# Side-chain changes in a nanobody designed against a Rhizobium formyl transferase domain protein

The starting design was a nanobody (VHH) modelled against the formyl transferase N-terminal domain-containing protein of Rhizobium sp. Root149, with all three CDRs and part of its framework touching the target.

Target sequence: MPDHIREQARYCIGYHPSLLPLHPGKIAVAEAIAAGDRVTGGTVYHLTDAMDGGPIAFQDWCFIGKGETPADLWRRALGPMGLELLLKTVDHLAAYGFIPAEEQERV

Starting nanobody: QVQLVESGGGLVQAGGSLRLSCAASGFISRLFMEWWYRQAPGKEREWVAAINTFTGTKWYADSVKGRFTISRDNAKNTVYLQMNSLKPEDTAVYYCNVIVILRGRRTQDYWGQGTQVTVSA

Folding the sequences together gives this model.
């Protein structure tokens, strides 16, 4: 195996429990509920100097339950979603050698 | 303001096909996700399909998987719902819905007027 082929991009990825670019920041789950949003979701994205602003790798969505608390929403949907999306990211990297990146629209 | 106009509904026999369109116009600062919903008489509105406008990722309700296909034409700012193998239980008013990101990271939902799909036995 040629040594120059072993060089691979290093990825720094994170999971944010919102439909980025919506609700960036540390209170994303509570913020979506307080805003009265009908849907929310989770985003795996590339970490950059911009908080929660890096390119999107994978994203999924879910309904916010009536009267649901942030803790219940996390436990029911956003936590498990994050795990599934991160596994999808690792599998994609293993299968294709890269992680998708779609720039977020600035707001 | 964003305006959504659905078209393509109609009367079709079971097993037939229809293609719905939802054209978005007006001030569109950022379309983010687009949904098709439907509402049958006396029932709550239910989602049918969704698409992420950036990645092209698509989702379907279990009741329509394999029969319906959502797609988007970015140049026309239009989302489509191709409905094949239609069943009488698909009879409903179909709505498109978008979430637009406004200034200050606020959001606004926009809904189309709906288009009637009727599937006869």
């Amino acid at each position: 195996m040629p040594d120059h082929i072993r060089e691979q991009a290093r990825y720094c990825i994170g999971y944010h429990p919102s439909l980025l670019p919506l609700h960036p920041g540390k209170i994303a789950v509570a913020e979506a509920i307080a805003a009265g949003d009908r849907v929310t979701g989770g985003t795996v994205y590339h970490l950059t100097d911009a908080m929660d602003g890096g390119p999107i790798a994978f994203q999924d969505w879910c309904f916010i339950g009536k009267g649901e608390t942030p803790a219940d929403l996390w436990r029911r949907a956003l936590g498990p979603m994050g795990l599934e999306l991160l596994l999808k990211t690792v599998d994609h990297l293993a299968a294709y050698g890269f992680i998708p990146a779609e720039e977020q629209e600035r707001v | 303001q964003v305006q959504l106009v659905e078209s393509g509904g109609g009367l079709v026999q079971a097993g037939g096909s229809l293609r719905l369109s939802c054209a978005a116009s007006g001030f569109i600062s950022r379309l983010f996700m687009e949904w098709w919903y439907r509402q049958a008489p006396g029932k709550e509105r239910e989602w049918v399909a969704a698409i992420n406008t950036f990645t092209g990722t698509k989702w379907y309700a279990d009741s329509v998987k394999g029969r319906f296909t959502i797609s988007r034409d970015n140049a026309k700012n239009t989302v489509y719902l191709q409905m094949n193998s239609l069943k009488p239980e698909d009879t409903a008013v179909y709505y498109c819905n978008v979430i637009v990101i406004l200034r200050g990271r606020r959001t606004q939902d926009y809904w189309g007027q709906g288009t009637q799909v009727t599937v006869s036995a």

Residues are numbered sequentially along each chain, without an antibody scheme. Binder residues M33, W35, W47, A50 and W59 surrounded W61 on a target strand. Binder F32 and I101 covered the target's P21 and L22 loop, while Y37, N97 and D109 held target R38, and R30 paired with target E105. All structures and binding effects were predicted by computation, and none was measured.

## Round 1: I101V

I101V in CDR3 gave a predicted loss. Isoleucine had rested against target P21, L22 and V107, and the valine variant could not be placed reliably. The shorter side chain may have underfilled this nonpolar patch.

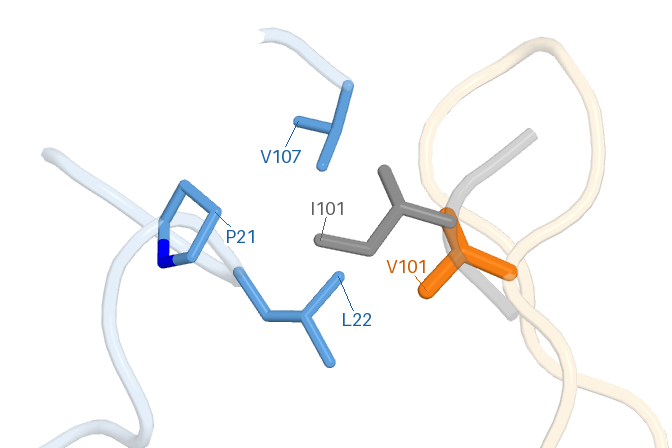
I101V beside target P21, L22 and V107, with the old side chain gray, the new one orange and target residues blue. Here and below, any dashes link polar atoms that lie close in one sampled model; the text counts only contacts that most of the models share.

## Round 2: R30H/W35Q/F54V

R30H/W35Q/F54V produced a large predicted loss. It removed the CDR1 arginine paired with target E105, the CDR1 tryptophan on target V39 and W61, and the CDR2 ring against E105. No dependable pose emerged, and the three effects could not be separated.

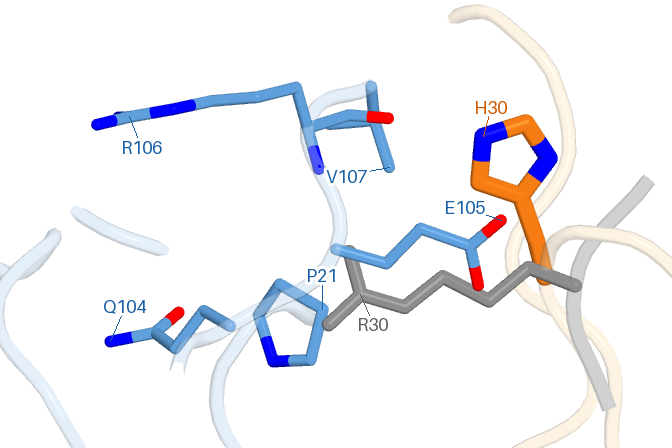
R30H, overlaid on the earlier pose, near target Q104, E105 and V107.

## Round 3: R30N

R30N left predicted binding about unchanged and was not kept. Asparagine made no lasting contact, whereas arginine had formed a salt bridge and a backbone hydrogen bond with target E105. Those bonds therefore appeared dispensable.

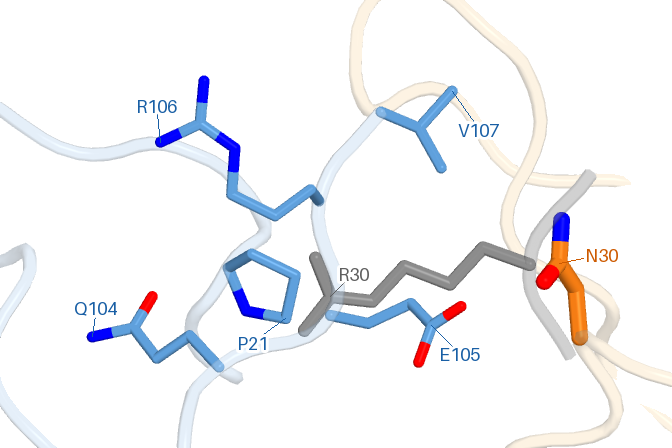
R30N near target P21, E105 and V107.

## Round 4: R105K

R105K in CDR3 was also roughly neutral in prediction, so the starting design remained. Arginine had lain against target P24 and V107, while lysine only grazed L22 and P24. Binder R30 also lost its salt bridge, again without evident cost.

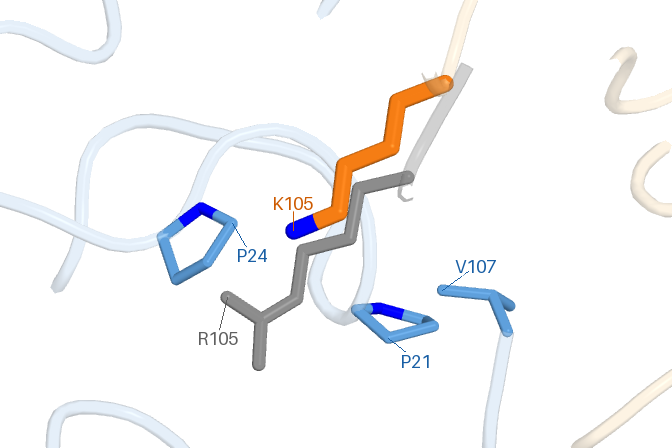
R105K near target P21, P24 and V107.

## Round 5: L31F/I101L

L31F/I101L brought a predicted gain and became the best design so far. CDR1 position 31 had no stable target contact with either side chain. L101 retained target L22 and V107 but left P21, and binder R105 lost V107. These contacts did not explain the gain, and neither change was tested alone.

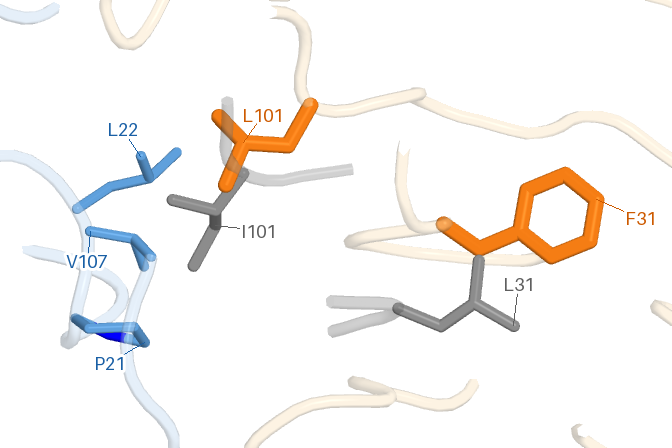
L31F/I101L with target P21, L22 and V107.

## Round 6: M33L

A predicted loss followed M33L in CDR1. Methionine had touched target W61, whereas the branched leucine lay against L19 instead. Although binder F32 gained contact with target P21, reaching the W61 ring seemed to matter more.

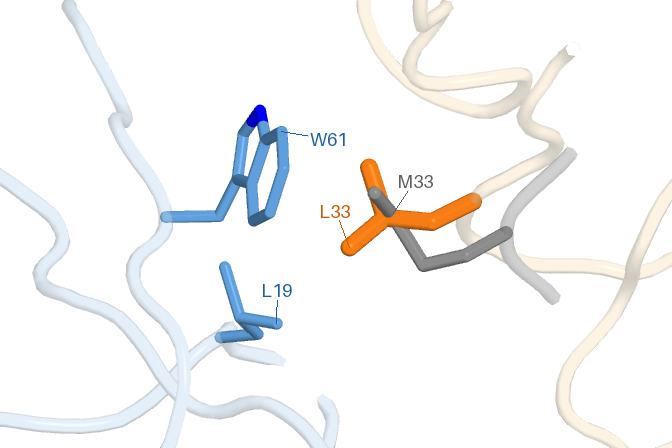
M33L beside target L19 and W61.

## Round 7: W59N

W59N in CDR2 caused a large predicted loss. Tryptophan had hydrogen-bonded to target D60 and covered both D60 and W61. Asparagine offered only a hydrogen bond to W61, probably a poor substitute for the broad indole surface.

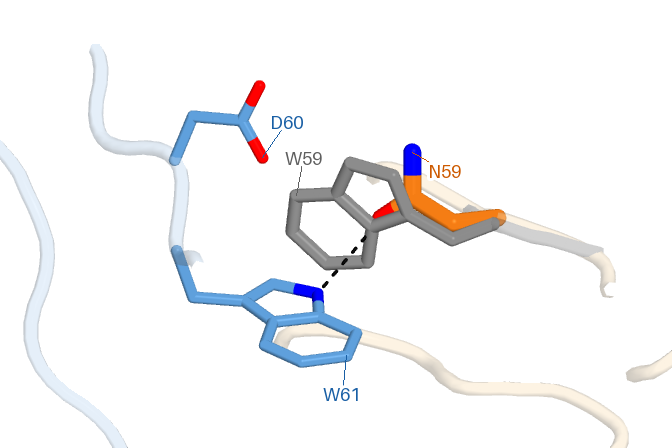
W59N at target D60 and W61, with the old binder overlaid on the new pose.

## Round 8: W35Y/T53Q/F54A

With W35Y/T53Q/F54A, the predicted loss was large. Y35 kept target W61 but no longer reached V39, and A54 gave up P21 and E105 for a marginal contact with E102. CDR2 position 53 had no steady partner before or after. Reduced aromatic packing was a plausible cause, though no single change was isolated.

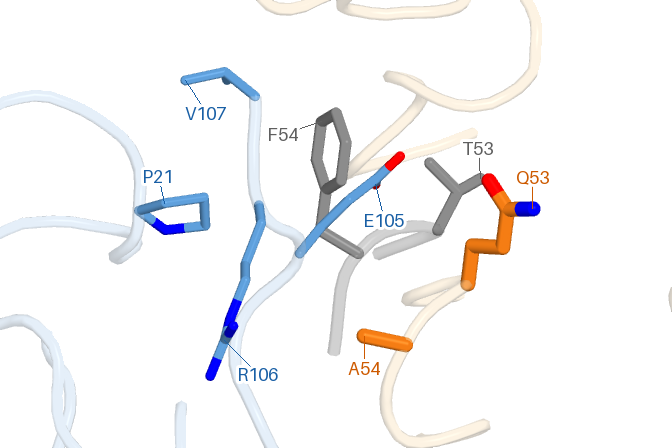
T53Q/F54A near target P21, E105 and V107.

## Round 9: T107K

T107K in CDR3 yielded a predicted gain and was carried forward. Lysine preserved threonine's contact with target L22 and added a salt bridge to D37. Its long aliphatic stem and charged tip apparently suited a site with a leucine near an acidic residue.

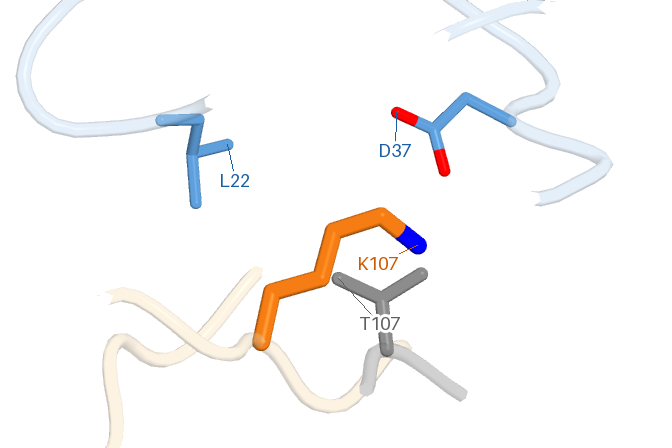
T107K beside target L22 and D37.

## Round 10: W35D/F54R

W35D/F54R led to a large predicted loss. Two charges replaced rings that had covered target V39 and W61 (from position 35) and P21 (from position 54). Burying charge on these nonpolar surfaces was probably costly, but the new pose was too uncertain to interpret.

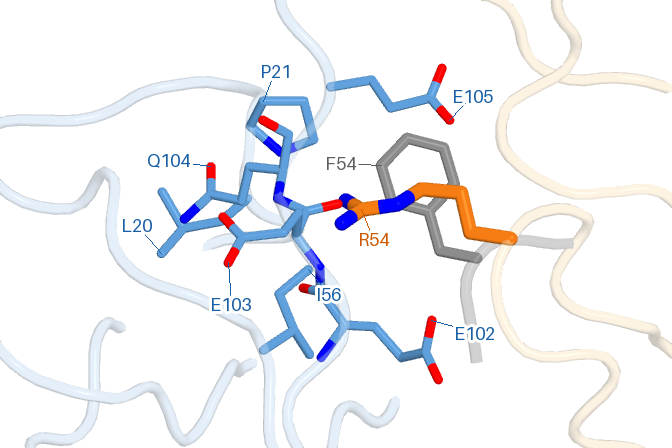
F54R, overlaid on the earlier pose, near target P21, E102 and E105.

## Round 11: L102R

The CDR3 change L102R resulted in a predicted loss. Both side chains merely brushed target V107, and binder F54 gained a contact with target E105, so the contacts offered no clear explanation.

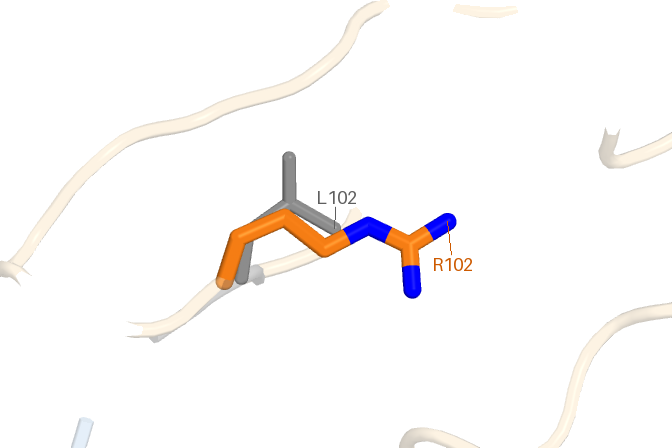
L102R, with no target residue close enough to be drawn.

## Round 12: N52R

A predicted gain came from N52R in CDR2, which joined the best design so far. Arginine kept the hydrogen bond to target Q59, added one to the L20 backbone and formed a salt bridge with E105. Its reach and multiple donors probably let it link these separate segments. Elsewhere, binder R30 bonded to the target R106 backbone, F54 and L101 met target E105, and L101 lost a contact with P21.

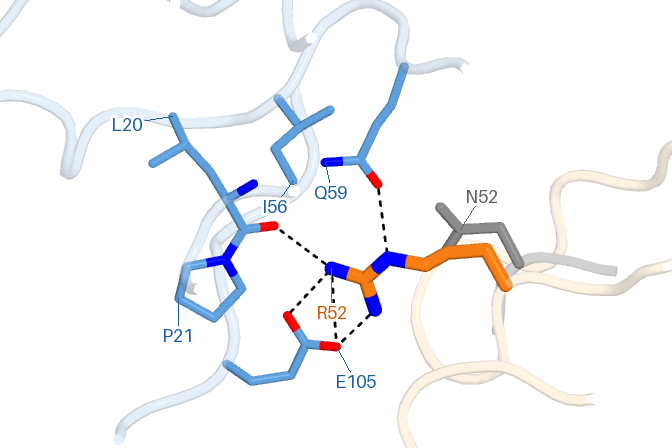
N52R among target L20, Q59 and E105.

## Round 13: F32S/F54G

F32S/F54G incurred a large predicted loss. The rings had covered target L19 and L22 (F32) and E105 (F54), and neither small replacement held a contact. The binder shifted and R52 lost its salt bridge. New contacts from binder R30 and F31 to target E102, Q104 and E105 evidently did not compensate.

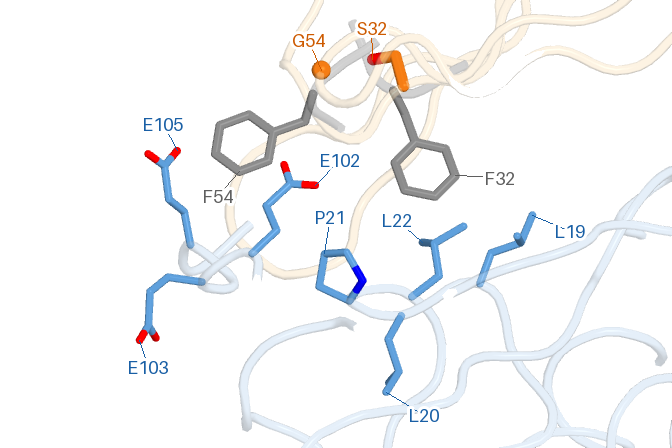
F32S/F54G near target L19, L22 and E105.

## Round 14: R52A/L101R/D109V

A large predicted loss accompanied R52A/L101R/D109V. The changes removed the R52 network, put a charge where leucine had met target L22 and E105, and eliminated the CDR3 salt bridge to target R38. Any of these could have contributed, and the variant had no reliable pose.

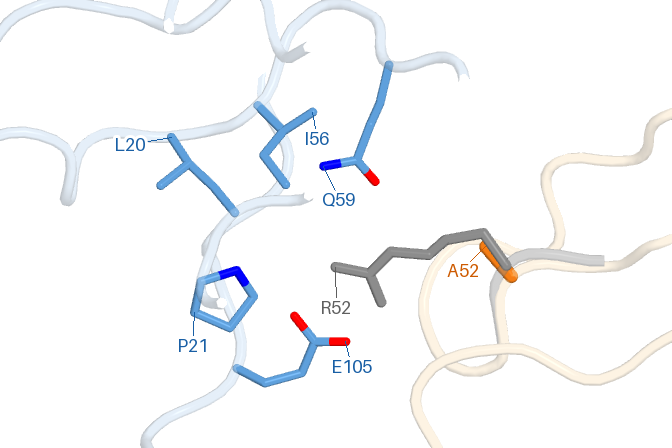
R52A, overlaid on the earlier pose, near target L20, Q59 and E105.

## Round 15: F32L/M33F/F54G

F32L/M33F/F54G delivered a predicted gain, and all three changes were kept. L32 retained target L22 and exchanged L19 for P21 and E105. F33 spanned target L19, Q59 and W61, where methionine had reached only W61, while G54 scarcely met the target. Credit could not be divided, but the tolerance of G54 here suggested that the loss in round 13 owed more to serine at position 32.

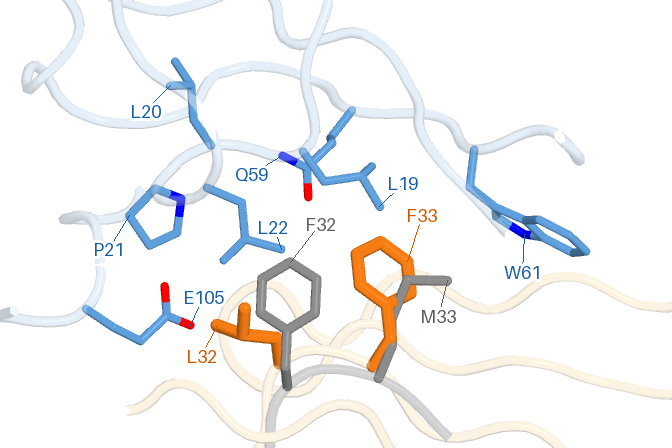
F32L/M33F with target L19, P21, L22, Q59 and W61.

## Round 16: R52H/D109E

R52H/D109E showed a predicted loss. E109 preserved the salt bridge to target R38, whereas H52 bonded only to Q59 and lost L20 and E105. Binder L32 also lost target L22 and E105, although R30 regained its salt bridge. The shorter, mostly neutral histidine was the likelier cause, but was not tested alone.

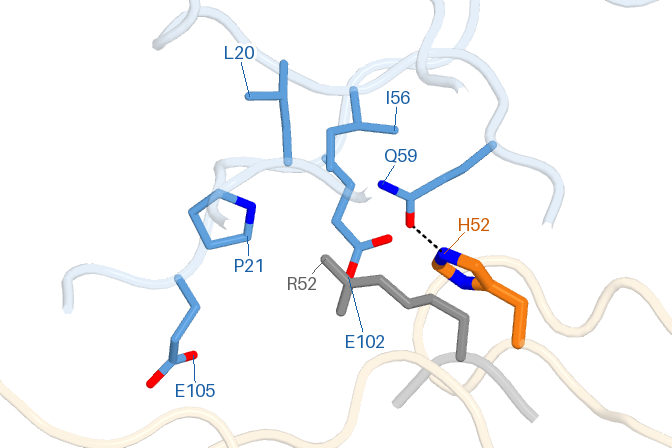
R52H near target L20, Q59 and E105.

## Round 17: R30K/L32Y/F33T

For R30K/L32Y/F33T, the result was a large predicted loss. K30 still touched target E105, and Y32 kept P21 and bonded to the E105 backbone but left L22. T33 held none of the phenylalanine's contacts with L19, Q59 and W61. The binder moved and R52 lost its salt bridge, possibly because CDR1 had less hydrophobic support.

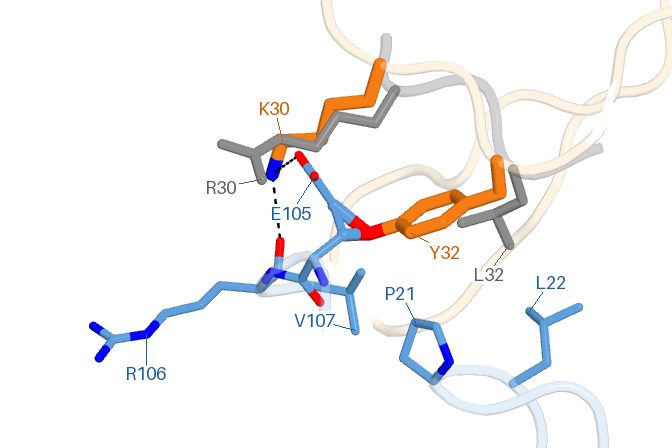
R30K/L32Y near target P21, L22 and E105.

## The resulting design and the target's preferences

The best design overall came from round 15. It carried L31F/F32L/M33F/N52R/F54G/I101L/T107K, with a large predicted gain over the start and a confidently modelled interface.

Final nanobody: QVQLVESGGGLVQAGGSLRLSCAASGFISRFLFEWWYRQAPGKEREWVAAIRTGTGTKWYADSVKGRFTISRDNAKNTVYLQMNSLKPEDTAVYYCNVIVLLRGRRKQDYWGQGTQVTVSA

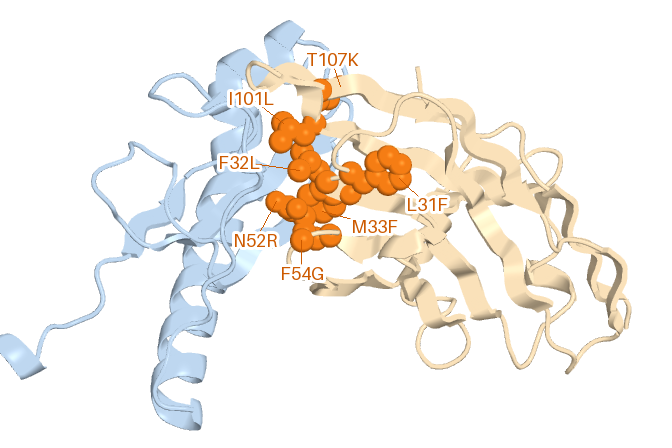
The final complex, with the target pale blue, the binder pale orange and side chains that differ from the start as orange spheres.

The predictions favored an aromatic cluster around target W61, formed by binder F33, W35, W47 and W59, and leucines at binder positions 32 and 101 against the target's P21 and L22 loop. Around this core they favored long, positive side chains, with R52 reaching target L20, Q59 and E105, and K107 reaching D37. Binder Y37, N97 and the acidic D109 remained the polar partners of target R38. Position 30 tolerated asparagine, 105 tolerated lysine, and 54 accepted glycine alongside L32 and F33.

The predictions disfavored leucine at binder position 33, asparagine at 59, valine at 101 and arginine at 102. Combined changes also argued, less directly, against replacing W35, shortening R52, or placing small polar side chains at positions 32 and 33.